Mutating a minibinder against an archease domain-containing protein

The target was an archease domain-containing protein from Chloroflexota.

Target sequence: MNGYKEVEHTADIALQVWAEDFYTLLRKAAEGLYALMGVKLATASTLQRLFTLPQGSKETILVDFLTELLFLVEEDGLFLSGFCFDASQDAISVRSTGEKILTLSREIKAVTFHNLHVETTDQGFSTTITFDV

Starting binder sequence: DELYVRSALERRGFNKAEQDVLVPQFEQVRDALQRELGVSELTDEQVHNALQEFIKEARAAKAAAQ

Predicted complex (target, then binder):
Amino acid sequence: MNGYKEVEHTADIALQVWAEDFYTLLRKAAEGLYALMGVKLATASTLQRLFTLPQGSKETILVDFLTELLFLVEEDGLFLSGFCFDASQDAISVRSTGEKILTLSREIKAVTFHNLHVETTDQGFSTTITFDV
Amino acid sequence: DELYVRSALERRGFNKAEQDVLVPQFEQVRDALQRELGVSELTDEQVHNALQEFIKEARAAKAAAQ
Repeated sequence: MNGYKEVEHTADIALQVWAEDFYTLLRKAAEGLYALMGVKLATASTLQRLFTLPQGSKETILVDFLTELLFLVEEDGLFLSGFCFDASQDAISVRSTGEKILTLSREIKAVTFHNLHVETTDQGFSTTITFDV
Repeated sequence: DELYVRSALERRGFNKAEQDVLVPQFEQVRDALQRELGVSELTDEQVHNALQEFIKEARAAKAAAQ
């Protein structure tokens, strides 16, 4: 069982994410982030995007992953999907499909570590992620 | 650690030579912040936030120089 939903929070916005494995958790977190931003895509044109994340705690990997997605929205107007993760001892290689964004309905400034815990559950993993808006 | 910082810089378009200059500069920022807060190590959040601000400034300086 995998998914996401928005969780109302005081001055910030939060996203609850759950999945059967960690890489699926990252995929659902990405989908949830773009949904919070209200992404609408421009054309069917696509490109490949490749980046690496250093190994670390699940929380740090999650924050670094979403921080990269926010950066690509801001700098390149780019939406990523179709993630392939290839882990080595020192890094996680991330390959994805990129598409140009037409509009956003909400700006998200940053992903935060605030009360961030990736919990192991009977069904896999669960976390709540807080964003600055 | 230095690998974490270099990985973040690489994702922001800084090559190896630029990283060699910027990593020691960030280490000075980290060390100064540790002294200011009176701690022996920063938390992951403190490192992340300091690094993001440092990269933002470094990218702005690079853009202004071009």

All structures and binding effects described here were predicted by computer, and none was measured.

The first variant was Y4V + Q52R. Binder Y4, in helix 1, packed against target P54, T60 and D64 and hydrogen-bonded to D64, while binder Q52, in helix 3, only grazed target T67. The pair was computed to be unfavorable, and the starting design remained the parent sequence. No reliable complex was predicted. Valine lacks the reach and hydroxyl of tyrosine, but either mutation could have been responsible.

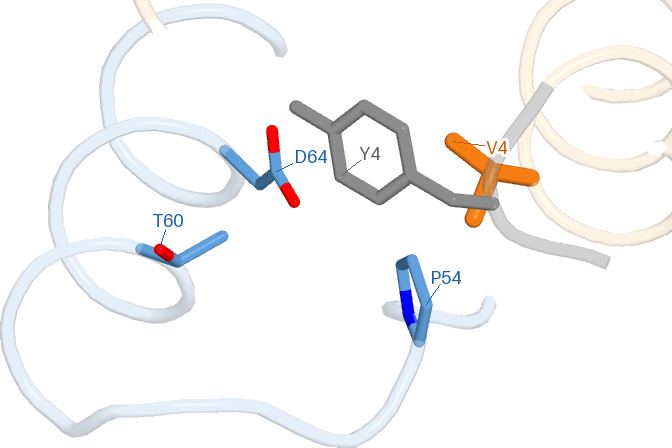
Y4V near target P54, T60 and D64, with the old side chain in gray, the new one in orange and target residues in blue. Only one of the repeated predictions is pictured each time, with dashes for its possible hydrogen bonds; some don't hold up in repeat predictions, and the text doesn't count them.

R11V changed a helix 1 arginine that hydrogen-bonded to the backbone of target T52, lay against L53 and E68, and formed a salt bridge with E68. This variant was expected to be a weaker binder than the parent sequence, and it could not be placed on the target with confidence. A short, nonpolar valine can make neither polar interaction, which probably explained the loss.

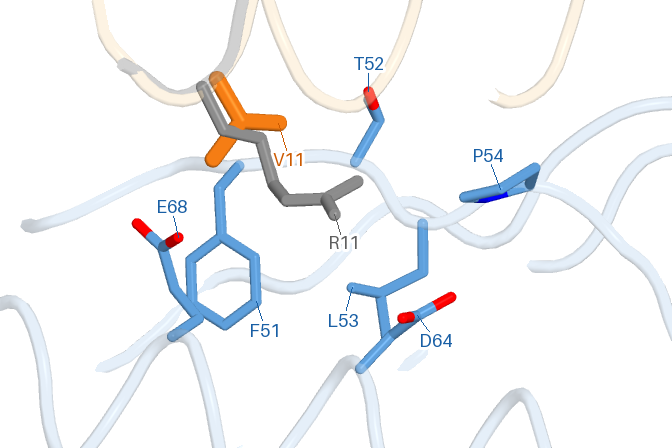
R11V laid onto the earlier design's pose, with target F51, T52, L53, P54, D64 and E68.

Y4L + R12A + R59Y replaced the same tyrosine and two arginines. Binder R12 in helix 1 and R59 in helix 3 both rested on target F71, forming salt bridges with E68 and E75, respectively. The combination was computed to be unfavorable and gave no dependable pose. Removing two positive charges from an acidic surface was a plausible cause, although the effect of Y4L could not be separated.

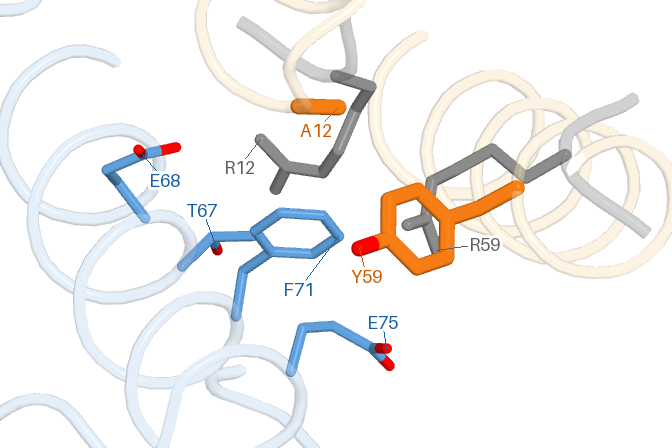
R59Y and R12A beside target T67, E68, F71 and E75.

S7F altered a small helix 1 residue whose only contact was target P54. The variant was expected to be a much stronger binder and became the parent sequence. The phenylalanine kept the P54 contact and also reached target T52 and A91. Its ring probably covered a partly nonpolar patch of strand that serine had been too small and polar to use.

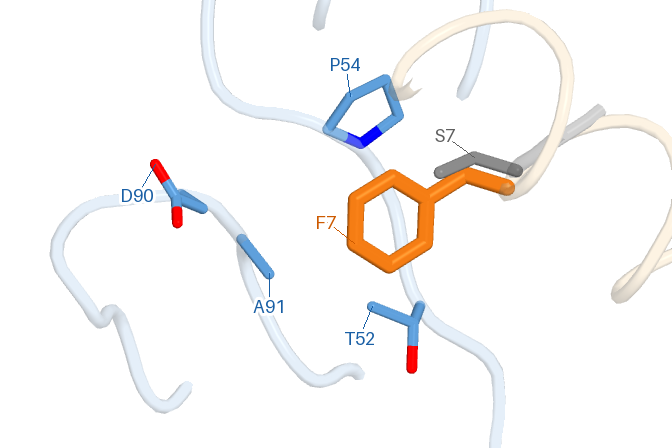
S7F with target T52, P54, D90 and A91.

Next came Y4R + S40E + D44E. Binder Y4 contacted target P54, T60 and D64, and the loop residue S40 had no consistent partner. In the current model, D44 in helix 3 hydrogen-bonded to target T60 and packed on F113. Together the mutations were computed to be unfavorable. R4 kept P54 and formed a salt bridge with D64 but lost T60, E44 retained the aspartate's contacts, and E40 made none. Binder F7 also gained target L53. These contacts did not point to a clear cause.

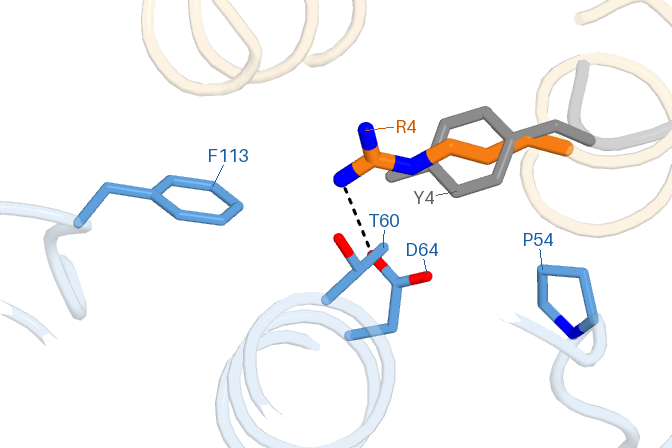
Y4R with target P54, T60, D64 and F113.

L3H replaced a leucine near the start of helix 1 that packed against D90, in a target loop. A much weaker binder was expected, so leucine stayed. The histidine made no lasting contact with the target. Although it can hydrogen-bond to an aspartate in principle, it may have fitted this spot less well than the flexible leucine, or supported the helix less well.

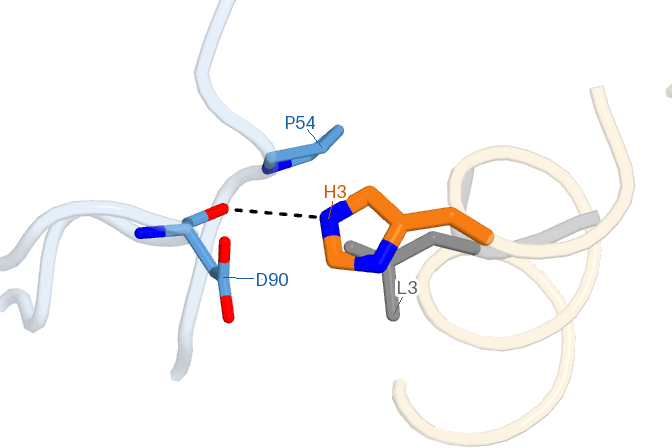
L3H near target P54 and D90.

Q52I changed the binder glutamine that brushed target T67. The mutation was computed to be strongly unfavorable, and the predicted binding mode became uncertain. So slight a contact did not explain so large an effect. One possibility was that isoleucine, which is nonpolar and branches close to the backbone, disturbed helix 3 or its approach to the target.

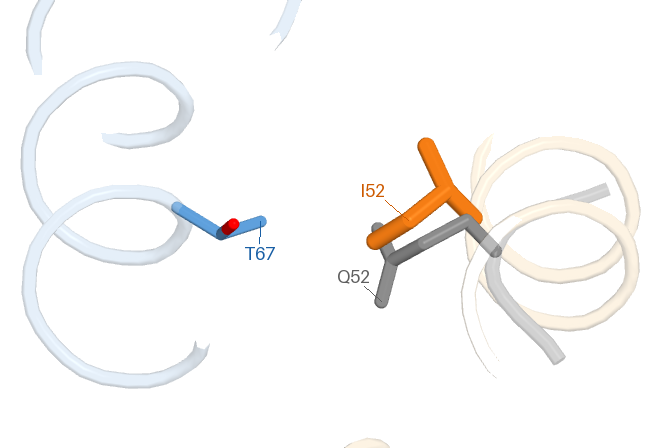
Q52I beside target T67.

In Y4R + E45Q, the tyrosine contacting target P54, T60 and D64 was changed along with binder E45, which lay against target F113 from helix 3. This variant was expected to be a stronger binder, and both mutations entered the parent sequence. R4 again packed on P54 and paired with D64. Q45 contacted target T112 and F113 and hydrogen-bonded to the F113 backbone, while binder D44 lost its hydrogen bond to T60. Unlike glutamate, glutamine is neutral and can donate a hydrogen bond, which may have suited this loop. Neither mutation was tested alone, so the credit belonged to the pair.

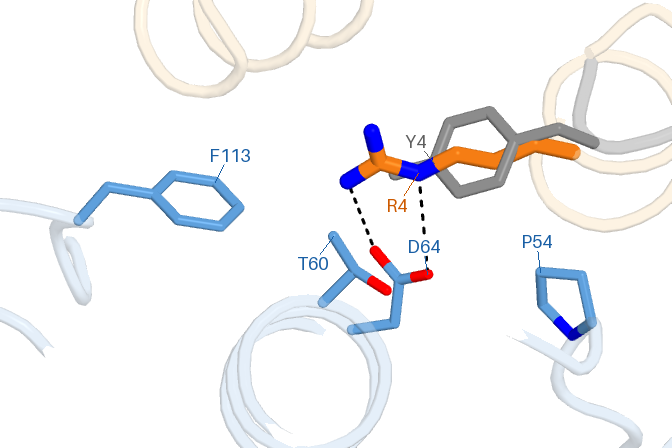
Y4R among target P54, T60, D64 and F113.

D44E + H48F changed two helix 3 residues. Binder D44 touched target F113, and H48 sat against V63, T67 and F113. The result was computed to be unfavorable. Both new side chains kept the same partners, while binder R11 lost a contact with target F51. The extra bulk thus found nothing new to touch and may have shifted the binder, though the contacts left the reason unclear.

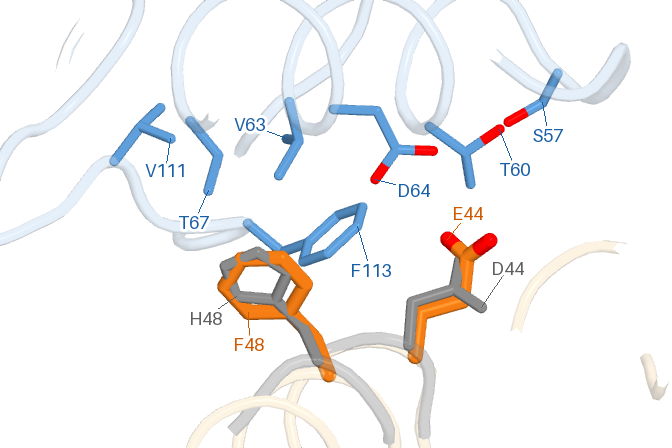
H48F and D44E with target residues including T60, V63, T67 and F113.

F7W + Q45M + R59Y involved three separate parts of the interface. Binder F7 packed on target L53, P54 and A91, Q45 contacted T112 and hydrogen-bonded to F113, and R59 engaged F71 and E75. The variant was expected to be a far weaker binder, and no trustworthy pose emerged. Tryptophan may have been too large, methionine could not replace the amide's hydrogen bond, and tyrosine could not form a salt bridge. Any of these might have contributed.

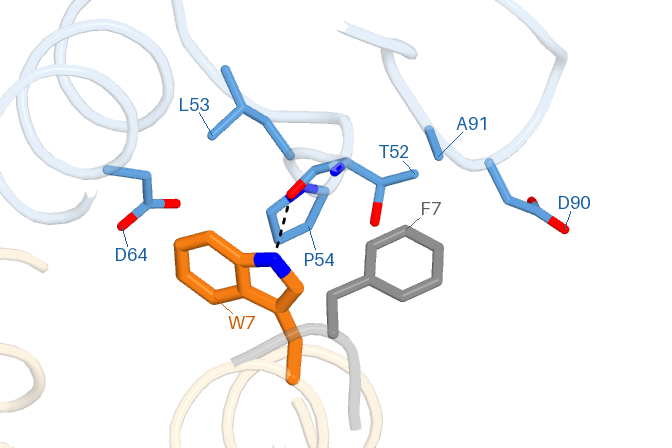
F7W surrounded by target T52, L53, P54, D64, D90 and A91.

The following variant was E27R + D44E + Q45E. Binder E27, in helix 2, had no regular target contact, whereas D44 and Q45 both met target F113, with Q45 also touching T112. This set was computed to be highly unfavorable. R27 made no contact, and E44 added a hydrogen bond to target T60. E45 still touched F113 but lost T112 and the backbone hydrogen bond. That was consistent with a preference for glutamine at position 45, without isolating it.

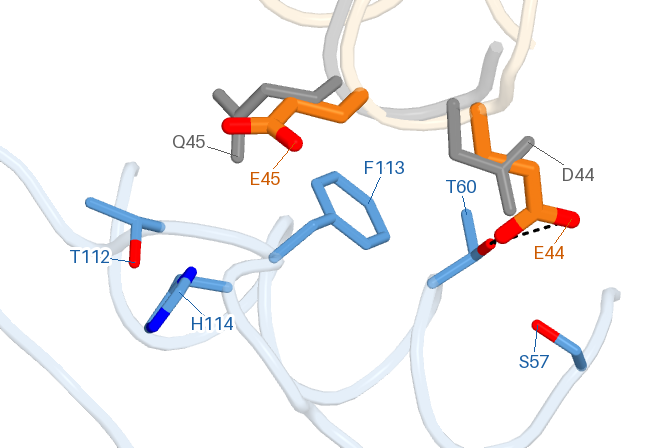
D44E and Q45E near target S57, T60, T112, F113 and H114.

D1N + V5I + D20A changed binder residues at the N-terminus, in helix 1 and in helix 2, none of which steadily touched the target. The combination was computed to be favorable and was carried into the parent sequence. The new residues also stayed clear of the target, so contacts offered no explanation. Losing two negative charges may have helped against an acidic binding site, or alanine may have steadied helix 2.

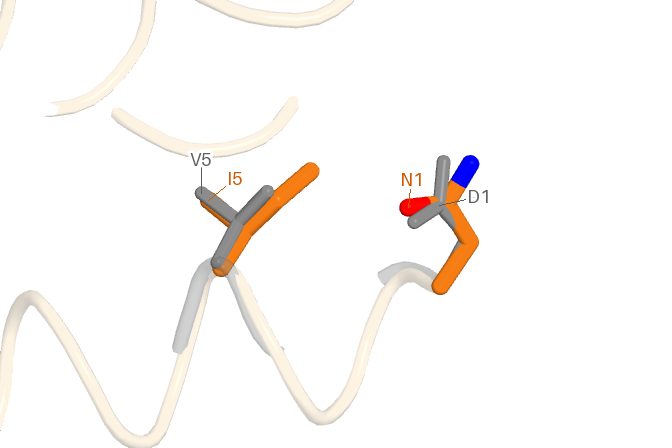
D1N and V5I, with no target residue close enough to be drawn.

R30K + Q34R changed two helix 2 residues of the binder, both without a stable target contact. This variant was expected to be a weaker binder. Neither new side chain engaged the target, but binder R11 lost its packing on target L53. The cause was presumably indirect, and the result showed that adding positive charge did not automatically help.

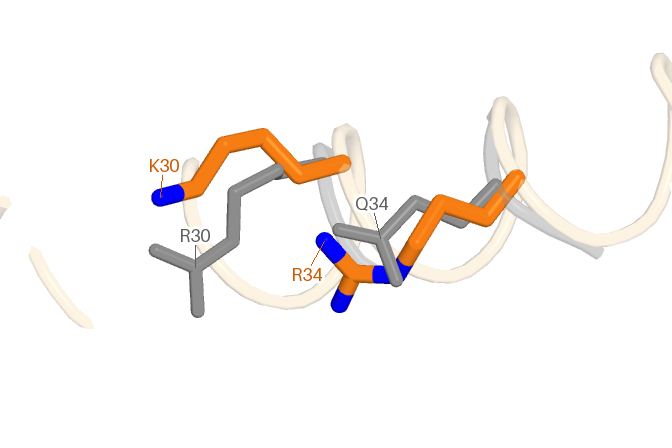
R30K and Q34R, with no target residue near enough to show.

In R4Q + R12H + Q52L, binder R4 had been contacting target P54 and D64, R12 had been contacting E68 and F71, and Q52 had been skimming T67. The mutations were computed to be very unfavorable, leaving no well-defined complex. Glutamine and a mostly neutral histidine were unlikely to replace the salt bridges to D64 and E68. The variant also put a nonpolar residue at position 52, as Q52I had, so several explanations were possible.

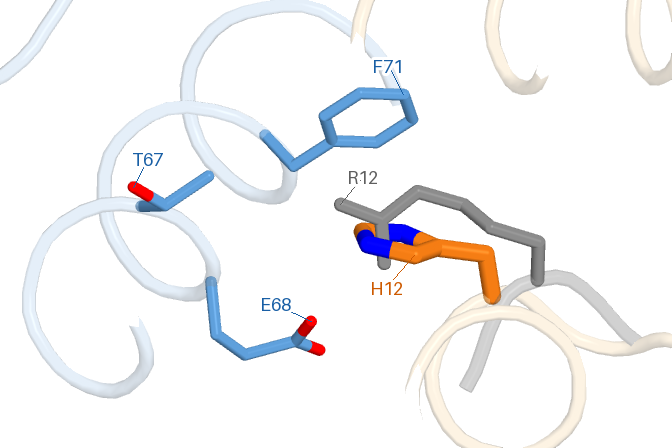
R12H next to target T67, E68 and F71.

L3Y returned to the binder leucine that rested on target D90. Compared with the parent sequence, it was expected to be a much weaker binder. The tyrosine made only marginal contact with D90. Taken with L3H, this suggested that a flat, polar ring fitted here less well than an aliphatic side chain, although the modest contact hardly accounted for the size of either loss.

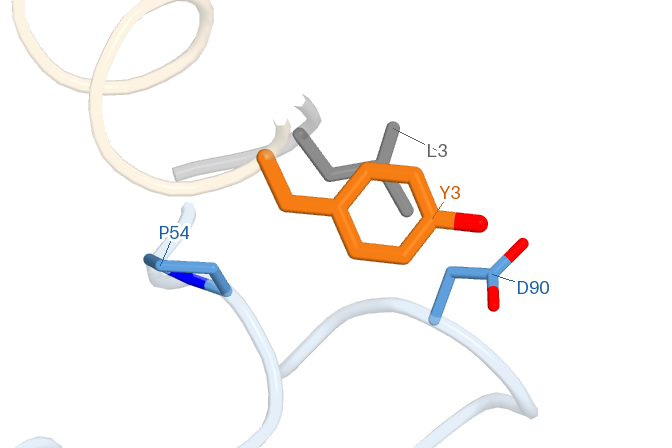
L3Y with target P54 and D90.

F7L + R30K + V47F combined one interface mutation with two others. Binder F7 now lay against target T52, L53, P54 and A91, while R30 in helix 2 and V47 in helix 3 had no persistent target contacts. The variant was expected to be a stronger binder and became the parent sequence. L7 kept only T52 and P54, and neither K30 nor F47 engaged the target. Leucine may have preserved the useful nonpolar contact while F47 improved the binder's own packing, but their contributions were not separated. R30K had also appeared in an unfavorable pair, so its own value remained unknown.

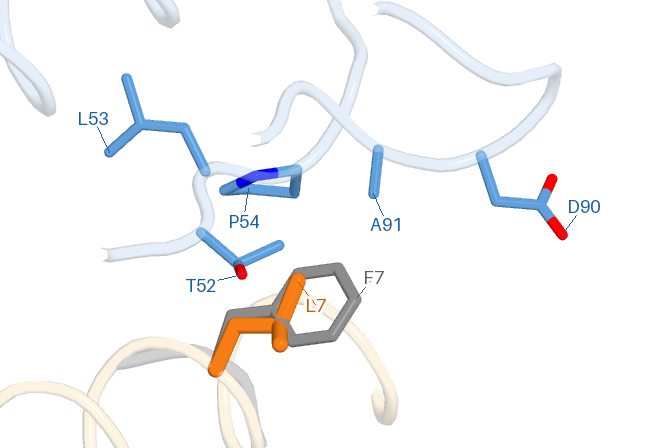
F7L with target T52, L53, P54, D90 and A91.

R4F replaced a binder arginine that, in this parent sequence, packed on target P54 without its earlier salt bridge to D64. The mutation was computed to be strongly unfavorable. Phenylalanine touched both P54 and D64, so an added contact was not enough. It probably placed a nonpolar ring against the carboxylate with nothing to offer it, whereas tyrosine had supplied a hydroxyl and arginine a positive charge.

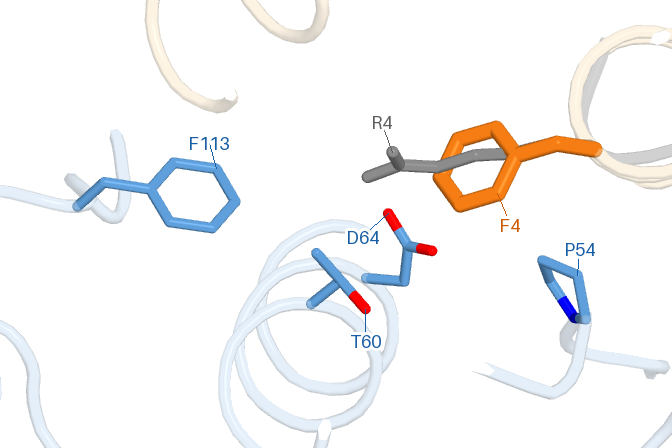
R4F beside target P54, T60, D64 and F113.

L7T + R11P + H48N changed residues in both contacting helices. Binder L7 packed on target T52 and P54, R11 engaged F51, T52, L53 and E68, and H48 met V63, T67 and F113. A far weaker binder was expected, and the mutations were not kept. The complex could not be modelled with confidence. Proline removed the arginine's polar interactions and probably distorted helix 1, while threonine and asparagine offered less surface for packing.

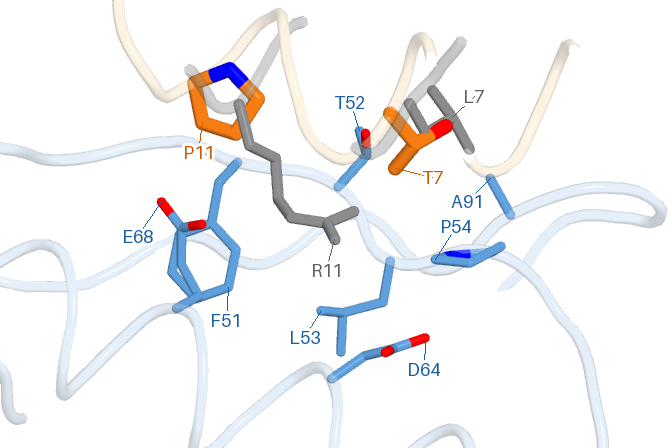
R11P and L7T with target residues including T52, L53, P54 and E68.

The best design was the one produced by F7L + R30K + V47F. Relative to the start it carried D1N + Y4R + V5I + S7L + D20A + R30K + E45Q + V47F. It was expected to be a much stronger binder, and its interface was predicted with confidence.

Final binder sequence: NELRIRLALERRGFNKAEQAVLVPQFEQVKDALQRELGVSELTDQQFHNALQEFIKEARAAKAAAQ

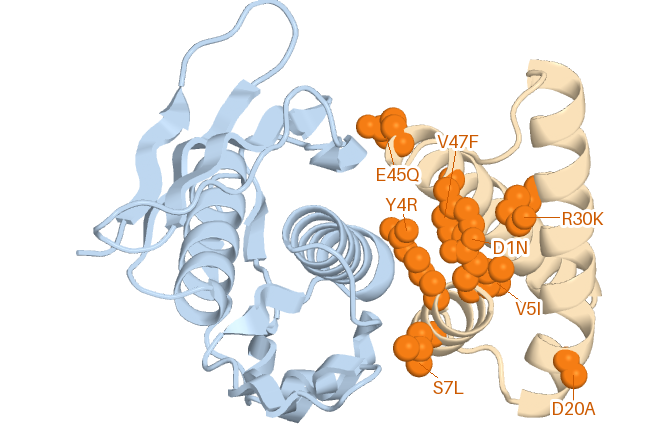
The final complex, with the target in pale blue, the binder in pale orange and the side chains that differ from the start as orange spheres.

On this target, the predictions favored a binder that combined nonpolar packing with arginines facing the acidic residues. In helix 1, position 7 did best with phenylalanine or leucine over target T52 and P54, and position 3 with leucine against D90. Position 4 suited a long side chain with a polar tip near D64. Binder R11 anchored the interface through the T52 backbone and E68, and R12 and R59 flanked target F71 while pairing with E68 and E75. In helix 3, the favored arrangement placed D44, Q45 and H48 around target F113, with glutamine retained at position 52. Support for R12, D44, Q45, H48 and R59 came only from combined mutations and was less certain.

The predictions argued against histidine or tyrosine at position 3, phenylalanine at 4, valine at 11 and isoleucine at 52. More tentatively, they disfavored giving up the arginines at 12 and 59 or placing glutamate at 44 or 45. Positions away from the target also affected the outcome, so a mutation could not be judged by its contacts alone.